The target was the bacterial glycine cleavage system H protein.

Target sequence: MSNVPADLRYAKSHEWLKLEADGTATIGITDYAQSSLGDITYVQLPKVGAALKAGETFGVVESVKAASDLYAPAGGTVVAVNAELDSAPDAVNRAPYAEGWMLKLKLANPADANALLNAADYGKLLG

Starting antibody Fv, numbered sequentially along each chain: VH: EVQLVQSGAEVKKPGASVKVSCKASGFTFTAPTVHWVRQRPGQGLEWIGWIITDNGRTMFDPKFQGKARITVDASISTAYLELSRLRSDDTAVYYCSRNSGDYWGQGTLVTVSS VL: AVVMTQTPLSLPVTLGQPASISCKSSQSYSPLNLEIEFNWFQQRPGQSPKRLIYLADDRDSGVPDRFSGSGSGTDFTLKISRVEAEDLGVYYCWQKVEGLPTFGQGTKLEIK

Here is the predicted structure of the unmutated complex.
């Protein structure tokens, strides 16, 4: 069974969000998502300063067999991206909730994180 | 404010090539993928191919493999579709779109006639 | 190769009445399968296509709430609760499977 940390929020499209005290959020894909995609060979992320709406495609992840869109779980401005994924995209496979993080947003409305699935509801989606 | 602006209509002879452009405006060209779609007169939409804008990797519908070429010039926020060995049944409107269709260009009519 | 079958191909409607469009795919969709996406597009006469629904049932920004998508597996439905004149045009289902998108044939929505 895939790992679903209890303190994160989740989109039905399998992105996770960690809300920080200052209203910023860290975003990546779940352990379920990286396992389902297989070996990740490339990740395209937005530029710092990009404005995103909730549900907007913010990037793409490429595995050996396909490219999949990455959806923003909440709206905000990109304040950081994980540059290590340029040379080591397999960090997403090895540590999806740690070194495999993808971007950090300054949320337009931090309360929007409450609309996301909690770990129990996301786990229920996975069956 | 996000817009995809395509090059103007083209008239070509059979056997020629055409290069259609799709320029992003109102934002930096940060879309992860650009898709090209064809619509022949009175017919539905046909997907041609996509490109990952950062690394230039492409995928095509098999019937366009070897016929279509997709490229990006990130310095001017522009994607291109090049079609070779044009036939009269390549007469169509050609659309670019961002990602899985969240924004579309206005279309470019390519007419192939002898 | 994925086969997308829309029914009906032509749908005459009366303004103010509901409309329903079906799409059947040869490939099963599930939100658990990240290699598969399903969308609905609208094309008004003389215009570019516009995405209405993504991920089977999420309305795109600015899409009126009279539009709804539903379905899973192989059977999908686009519903318009009350048809307005601006809704006339052709509707396409669309599925991406392992990076390869396919459109349905289209359903033309037209006044009876």
């Amino acid at each position: 069974m895939s790992n679903v940390p209890a303190d994160l929020r989740y989109a039905k499209s399998h992105e996770w969000l960690k809300l920080e005290a200052d209203g910023t959020a860290t975003i990546g894909i779940t352990d379920y998502a990286q396992s389902s995609l297989g070996d990740i060979t490339y990740v395209q992320l937005p530029k710092v300063g990009a404005a995103l709406k909730a549900g907007e495609t913010f990037g793409v992840v490429e595995s050996v067999k396909a490219a999949s869109d990455l959806y923003a779980p909440a709206g905000g401005t990109v304040v950081a991206v994980n540059a290590e994924l340029d040379s080591a995209p397999d960090a997403v496979n090895r540590a999806p909730y740690a070194e495999g993080w993808m971007l950090k947003l300054k949320l337009a409305n931090p309360a929007d994180a409450n609309a996301l699935l909690n770990a129990a509801d996301y786990g229920k989606l996975l069956g | 404010e996000v817009q995809l602006v395509q090059s103007g209509a083209e008239v070509k002879k059979p056997g020629a090539s055409v290069k259609v452009s799709c320029k992003a405006s109102g934002f930096t060209f940060t879309a992860p993928t650009v898709h090209w779609v064809r619509q022949r007169p009175g017919q539905g939409l046909e997907w041609i191919g996509w490109i990952i804008t950062d690394n230039g990797r492409t995928m095509f519908d098999p019937k366009f493999q070897g016929k279509a070429r997709i490229t990006v010039d990130a310095s001017i926020s522009t994607a291109y579709l090049e079609l070779s060995r044009l036939r009269s049944d390549d007469t169509a409107v050609y659309y670019c779109s961002r990602n899985s269709g969240d924004y579309w260009g206005q279309g470019t009519l390519v007419t192939v006639s002898s | 190769a994925v086969v997308m079958t829309q029914t009906p191909l032509s749908l005459p409607v009366t303004l103010g009445q509901p409309a329903s469009i079906s799409c059947k795919s040869s490939q099963s969709y599930s939100p658990l399968n990240l290699e598969i996406e399903f969308n609905w597009f609208q094309q008004r006469p003389g215009q570019s296509p516009k995405r209405l629904i993504y991920l089977a049932d999420d309305r795109d920004s600015g899409v009126p709430d009279r539009f709804s998508g539903s379905g899973s597996g192989t059977d999908f439905t686009l519903k318009i609760s009350r048809v307005e004149a601006e809704d006339l045009g052709v509707y396409y289902c669309w599925q991406k499977v392992e990076g390869l998108p396919t459109f349905g044939q289209g359903t033309k929505l037209e006044i009876k």

All structures and binding outcomes here were predicted, not measured.

The first round tried light-chain L34P in CDR-L1, where leucine touched target His14, Tyr32, Ala33 and Leu37 and made a backbone hydrogen bond to Ser68. Versus the starting design, this variant was predicted to be the stronger binder, and it became the running best. Proline rested against target Ser36 and Leu37. It had fewer contacts, so any benefit may have come from stiffening the loop.

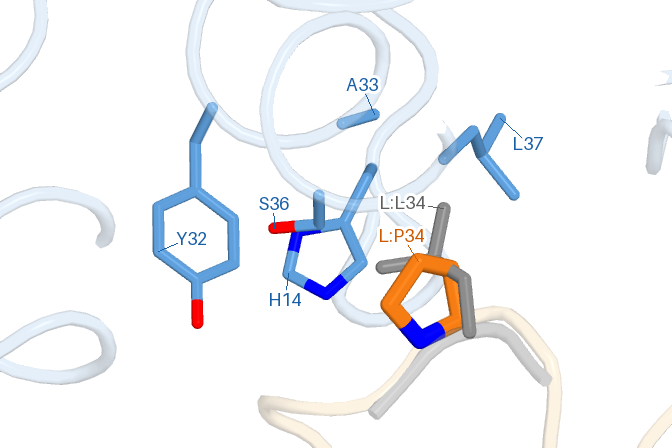
Light-chain L34P beside target His14, Tyr32, Ala33, Ser36 and Leu37, with the old side chain gray, the new one orange and target residues blue. Here and below, any dashes link polar atoms that lie close in one sampled model; some don't hold up in repeat predictions, and the text doesn't count them.

Next came heavy-chain D54Y with light-chain Y54E. The CDR-H2 aspartate hydrogen-bonded to target Tyr42 and Gln44, while the framework tyrosine lay against target Gly55 and Tyr71. The model suggested that the pair left affinity far lower than before, and it could not place the antibody reliably. Crowding in CDR-H2 or loss of aromatic packing could have been responsible.

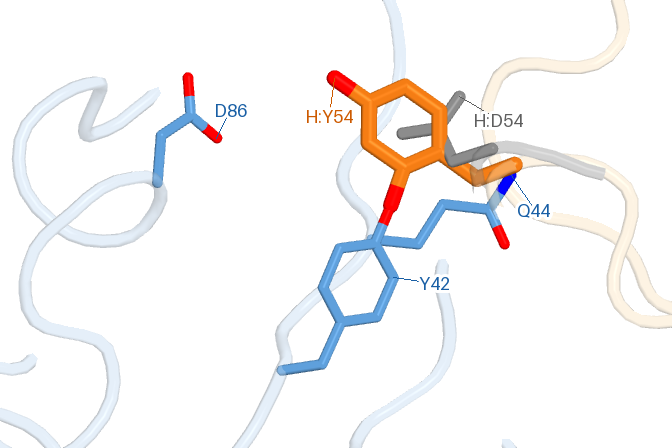
Heavy-chain D54Y with target Tyr42, Gln44 and Asp86.

Heavy-chain D54G alone then removed that same aspartate side chain from target Tyr42 and Gln44. Predicted affinity increased, and the mutation was kept. Glycine bonded to both residues through its backbone, and heavy-chain Thr28 reached target Pro46 and Lys47, although heavy-chain Pro32 lost some packing. A flexible residue with no side chain probably let the loop approach this strand more comfortably.

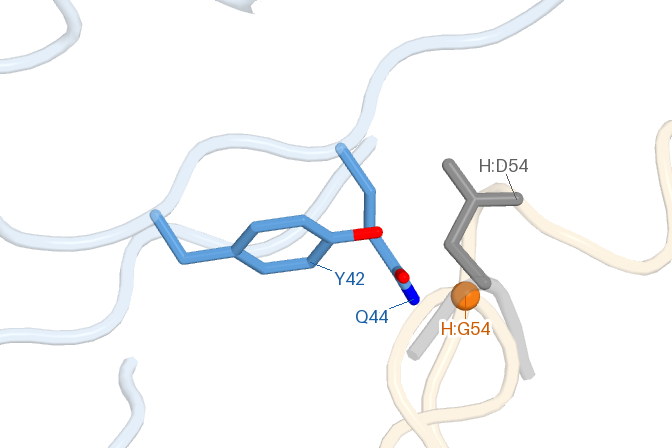
Heavy-chain D54G with target Tyr42 and Gln44.

Heavy-chain A31Y was paired with light-chain L55Y. The CDR-H1 alanine touched target Pro46, the CDR-L2 leucine touched target Lys12 and Tyr71, and their backbones bonded to Gln44 and Lys12, respectively. What the pair did, basically, was sharply reduce predicted binding. Heavy-chain Tyr31 kept its bond but lost Pro46, while light-chain Tyr55 gave up its bond and Tyr71, lying against Lys12 and Ser13. Either ring may have been too bulky.

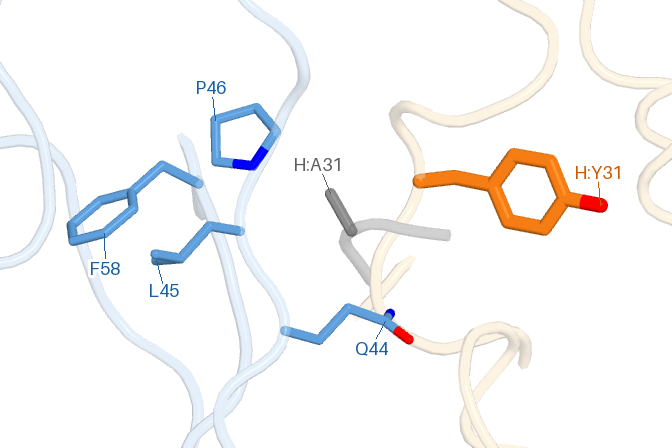
Heavy-chain A31Y with target Gln44, Leu45, Pro46 and Phe58.

Heavy-chain Y103L changed a CDR-H3 tyrosine that only grazed target Lys53. Modelled binding trailed that of the running best. Leucine made no lasting contact with the target, but so small a loss hardly explained the result. The ring may have helped support the loop.

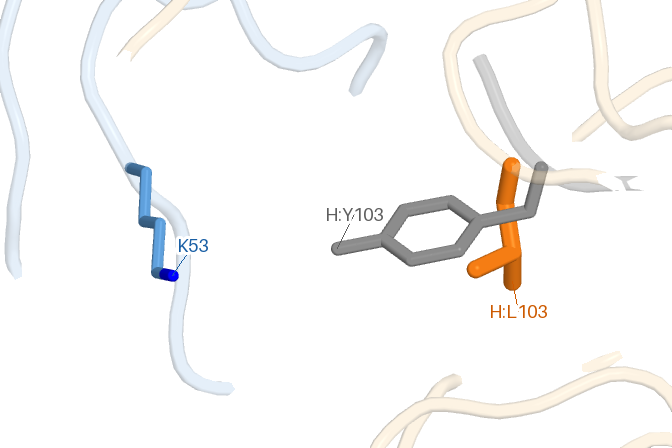
Heavy-chain Y103L with target Lys53.

Heavy-chain N99L, also in CDR-H3, replaced an asparagine resting against target Thr57. Versus the running best, this variant was expected to be the weaker binder. Leucine did not hold that contact, and CDR-H1 lost interactions with target Gln44, Pro46 and Lys47, despite some gains elsewhere. A branched, hydrophobic side chain perhaps suited the site less well than a compact polar one.

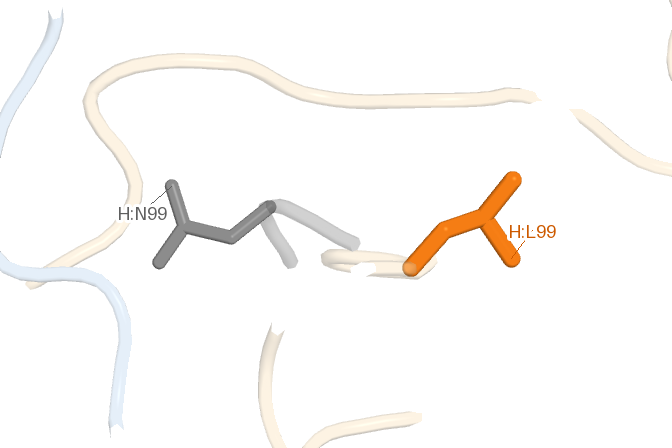
Heavy-chain N99L, with the old binder superimposed on the new pose and no target residue near enough to draw.

Light-chain E37Q neutralized a glutamate that hydrogen-bonded to target Tyr71 and sat near the negative charge of target Asp69. The model suggested that affinity stayed about where it was, so Glu37 remained. Glutamine preserved the hydrogen bond and removed the like-charge pairing, which apparently had cost little.

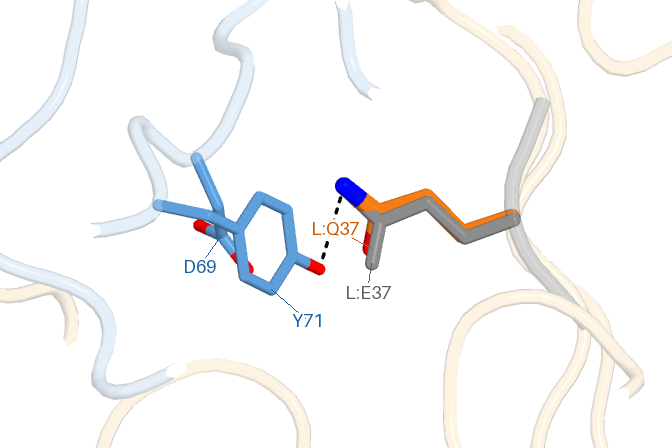
Light-chain E37Q with target Asp69 and Tyr71.

Heavy-chain T28G removed a CDR-H1 side chain that touched target Pro46 and Lys47 and bonded to the latter's backbone. Predicted affinity held, and the running best was unchanged. Glycine had no steady contacts and other CDR-H1 interactions lapsed, but heavy-chain Pro32 regained target Gly59 and Val60. The loop seemed able to trade one foothold for another.

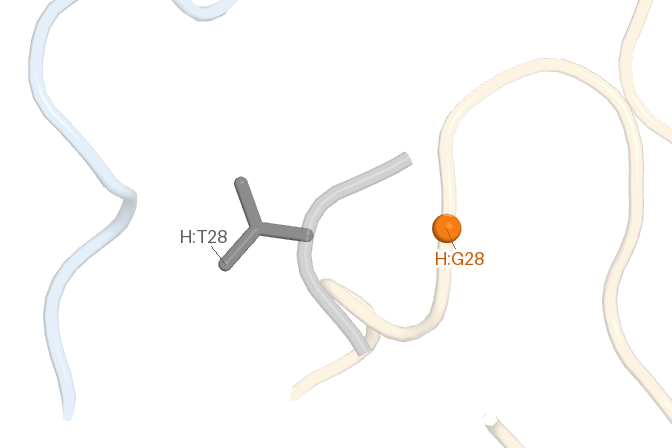
Heavy-chain T28G, with the old binder overlaid on the new pose and no target residue within drawing range.

The next round combined heavy-chain I52H with light-chain L32Y. The isoleucine touched target Tyr42, Glu62 and Ala67, while the leucine met target Leu125 and Leu126 and made a backbone bond to Tyr32. Basically, the pair cut predicted binding severely, leaving no trustworthy pose. Both mutations put polar rings in place of aliphatic packing residues, and their effects could not be separated.

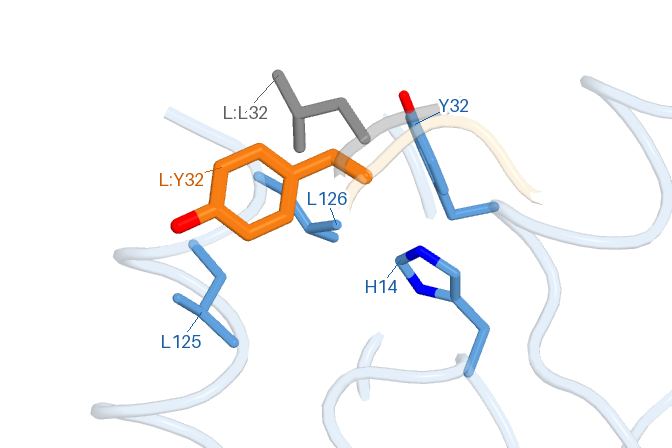
Light-chain L32Y with target His14, Tyr32, Leu125 and Leu126.

Light-chain L32F then changed only that leucine beside target Leu125 and Leu126. Modelled binding resembled that of the running best, which kept Leu32. Phenylalanine retained the backbone bond and exchanged the leucine contacts for packing against target Tyr32. A ring was therefore tolerable here, hinting that the previous round's trouble came from the tyrosine hydroxyl or the heavy-chain histidine.

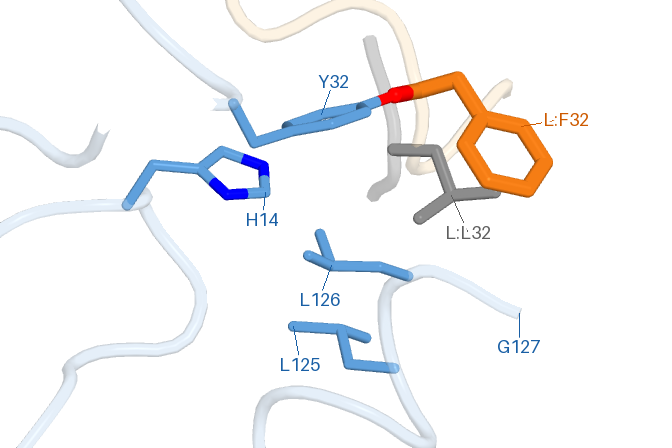
Light-chain L32F with target His14, Tyr32, Leu125, Leu126 and Gly127.

Heavy-chain S100D replaced a CDR-H3 serine hydrogen-bonded to target Asp69. Versus the running best, this variant was predicted to bind more weakly. Aspartate touched and bonded to target Tyr71 instead, but placed its charge near Asp69, while heavy-chain Asp102 ended up near target Glu56. Swapping a hydrogen-bond donor for a repelling carboxylate was the likely cost.

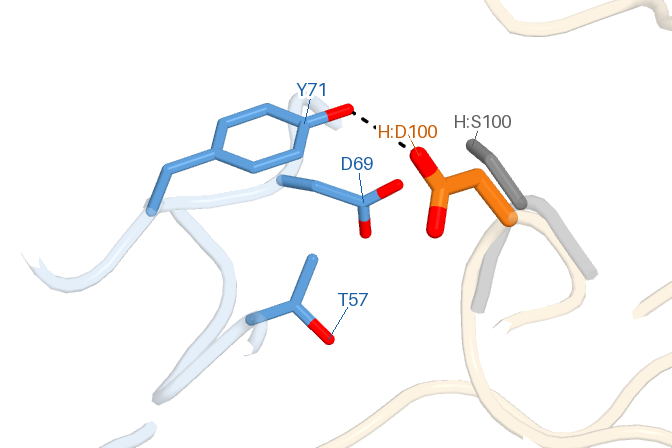
Heavy-chain S100D with target Thr57, Asp69 and Tyr71.

Heavy-chain N99S came with light-chain G99I. The asparagine rested on target Thr57, and the CDR-L3 glycine just brushed target Ala66 and Ala67. The model suggested that the pair left affinity higher than before, and both were carried forward. Serine kept the Thr57 contact, while isoleucine and light-chain Glu98 settled against Ala66. Light-chain Lys96 bonded to the Ala67 backbone, and the light-chain Pro34 backbone to target Ser68. Closer packing by CDR-L3 plausibly helped, but neither mutation was tested alone.

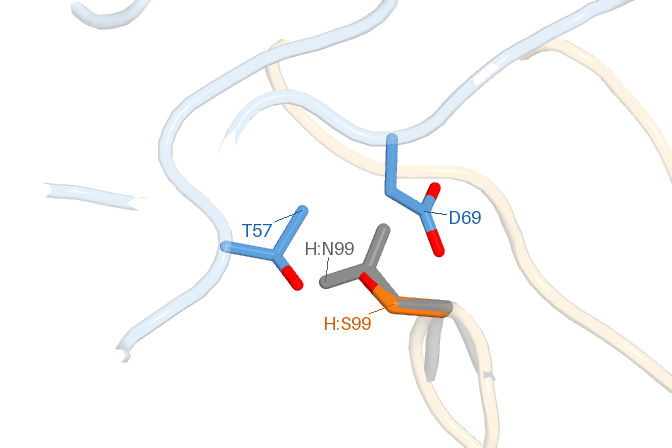
Heavy-chain N99S with target Thr57 and Asp69.

Heavy-chain N55R changed a CDR-H2 asparagine that touched target Tyr42 and hydrogen-bonded to target Glu62. Predicted affinity held, so asparagine stayed. Arginine kept the packing and formed a salt bridge with Glu62. Heavy-chain Arg57 already paired with that glutamate, so another positive charge may have added little.

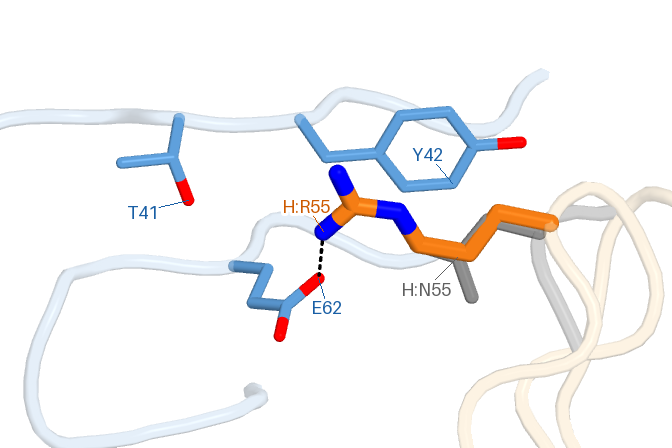
Heavy-chain N55R with target Thr41, Tyr42 and Glu62.

Heavy-chain A31H was tried with light-chain L32A. The alanine touched target Pro46 and bonded to Gln44, while the leucine lay against target Tyr32 and Leu126. The net effect was reduced binding in the model. Histidine traded the alanine's contacts for a bond to the backbone of target Thr57, and heavy-chain Thr28 lost its hold. Light-chain Ala32 kept Tyr32 but no longer reached Leu126. A displaced CDR-H1, thinner hydrophobic packing or both could have been responsible.

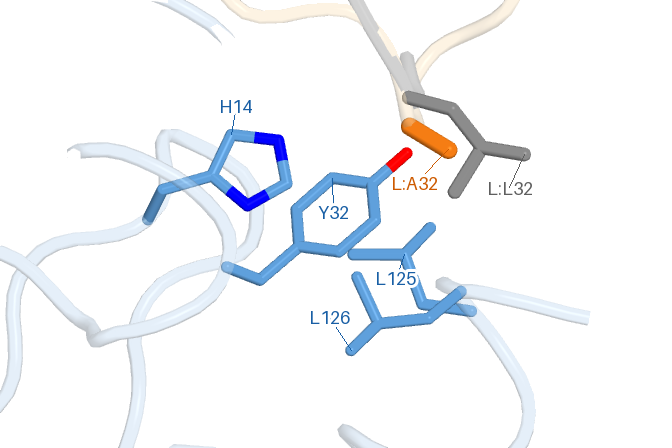
Light-chain L32A with target His14, Tyr32, Leu125 and Leu126.

Heavy-chain P32S replaced a CDR-H1 proline whose backbone bonded to target Gln44. Predicted binding was on a par with that of the running best, and proline was retained. Serine kept the bond, which needed no particular side chain. Other heavy-chain bonds to Gln44 disappeared, perhaps offset by new contacts with target Leu45 and Thr57.

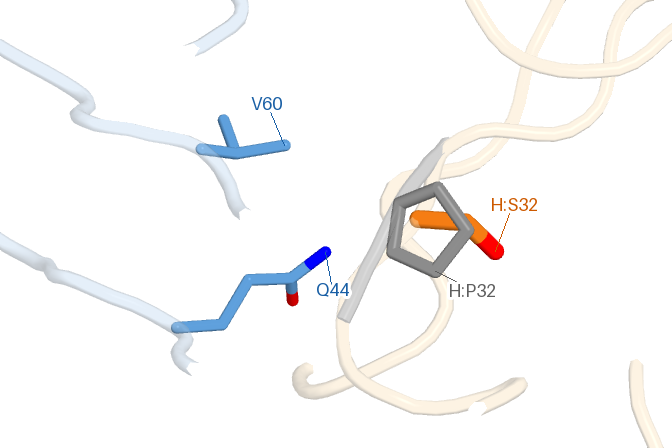
Heavy-chain P32S with target Gln44 and Val60.

Light-chain D57E lengthened a CDR-L2 aspartate that formed a salt bridge with target Lys12. Versus the running best, this variant was computed to be the weaker binder. The bridge survived, but heavy-chain CDR-H1 contacts rearranged and heavy-chain Asp102 sat near target Glu56. The extra length may have nudged the whole pose, though the local contacts gave no clear explanation.

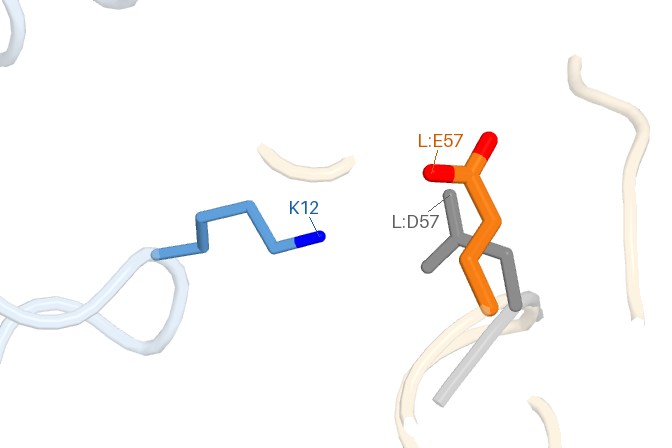
Light-chain D57E with target Lys12.

Heavy-chain D102E lengthened a CDR-H3 aspartate that only skimmed target Glu56 and Thr57. The model suggested that this left affinity higher than before, and it was kept. Glutamate lay against Thr57 and bonded to both its side chain and its backbone. Heavy-chain Thr28 moved to target Ala51, and heavy-chain Phe29 gained target Pro46 and Ala50. The added reach apparently outweighed the like charge of nearby Glu56.

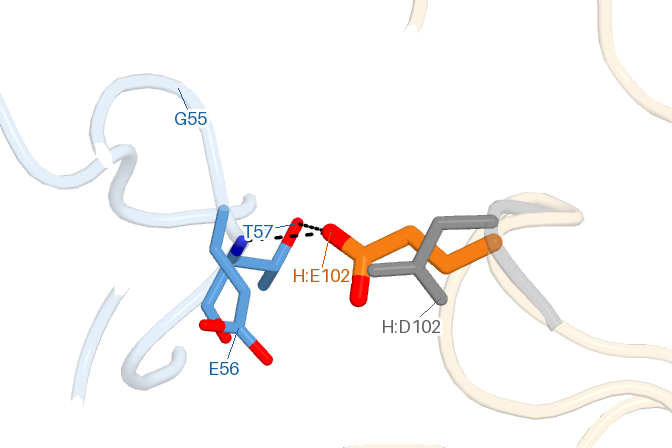
Heavy-chain D102E with target Gly55, Glu56 and Thr57.

That gave the overall best design, carrying heavy-chain D54G/N99S/D102E and light-chain L34P/G99I. It had a confidently modelled interface and was predicted to bind far better than the start.

Final sequence: VH: EVQLVQSGAEVKKPGASVKVSCKASGFTFTAPTVHWVRQRPGQGLEWIGWIITGNGRTMFDPKFQGKARITVDASISTAYLELSRLRSDDTAVYYCSRSSGEYWGQGTLVTVSS VL: AVVMTQTPLSLPVTLGQPASISCKSSQSYSPLNPEIEFNWFQQRPGQSPKRLIYLADDRDSGVPDRFSGSGSGTDFTLKISRVEAEDLGVYYCWQKVEILPTFGQGTKLEIK

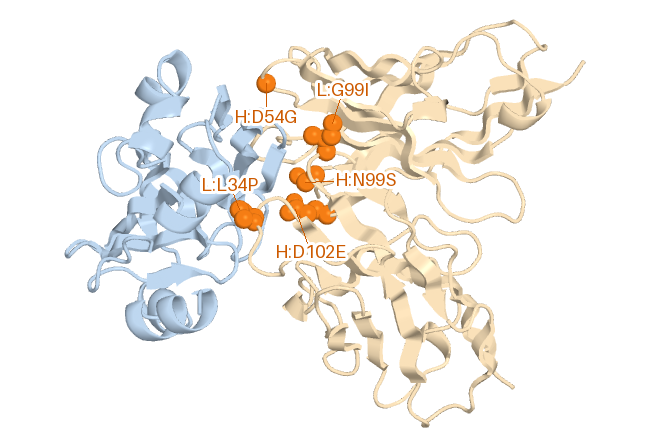
The whole final complex, with the target pale blue, the binder pale orange and side chains that differ from the start shown as orange spheres.

On the heavy chain, the predictions favored glycine at 54 for backbone bonds to target Tyr42 and Gln44, serine at 100 facing target Asp69, and glutamate at 102 to reach target Thr57. A compact polar residue suited position 99. Heavy-chain Ile52, Asn55 and Arg57 gathered around target Glu62, and Phe29 covered the patch around target Pro46 and Phe58, although Arg57 and Phe29 were never varied.

On the light chain, they favored proline at 34 against target Ser36 and Leu37, leucine or phenylalanine at 32 by target Tyr32, and the shorter acid at 57, which joined Asp58 in pairing with target Lys12. Light-chain Tyr54 and Leu55 lay against target Tyr71, and Ile99, gained as part of a pair, met target Ala66.

The predictions argued against an acid at heavy-chain 100 and leucine at heavy-chain 99 or 103. Rings at heavy-chain 31, 52 and 54 or light-chain 55 also looked risky, as did losing light-chain Tyr54, but that evidence came only from paired mutations. Adding a salt bridge or removing a like charge did not by itself improve predicted binding, so side-chain length and loop fit seemed to matter more than tidying up charges.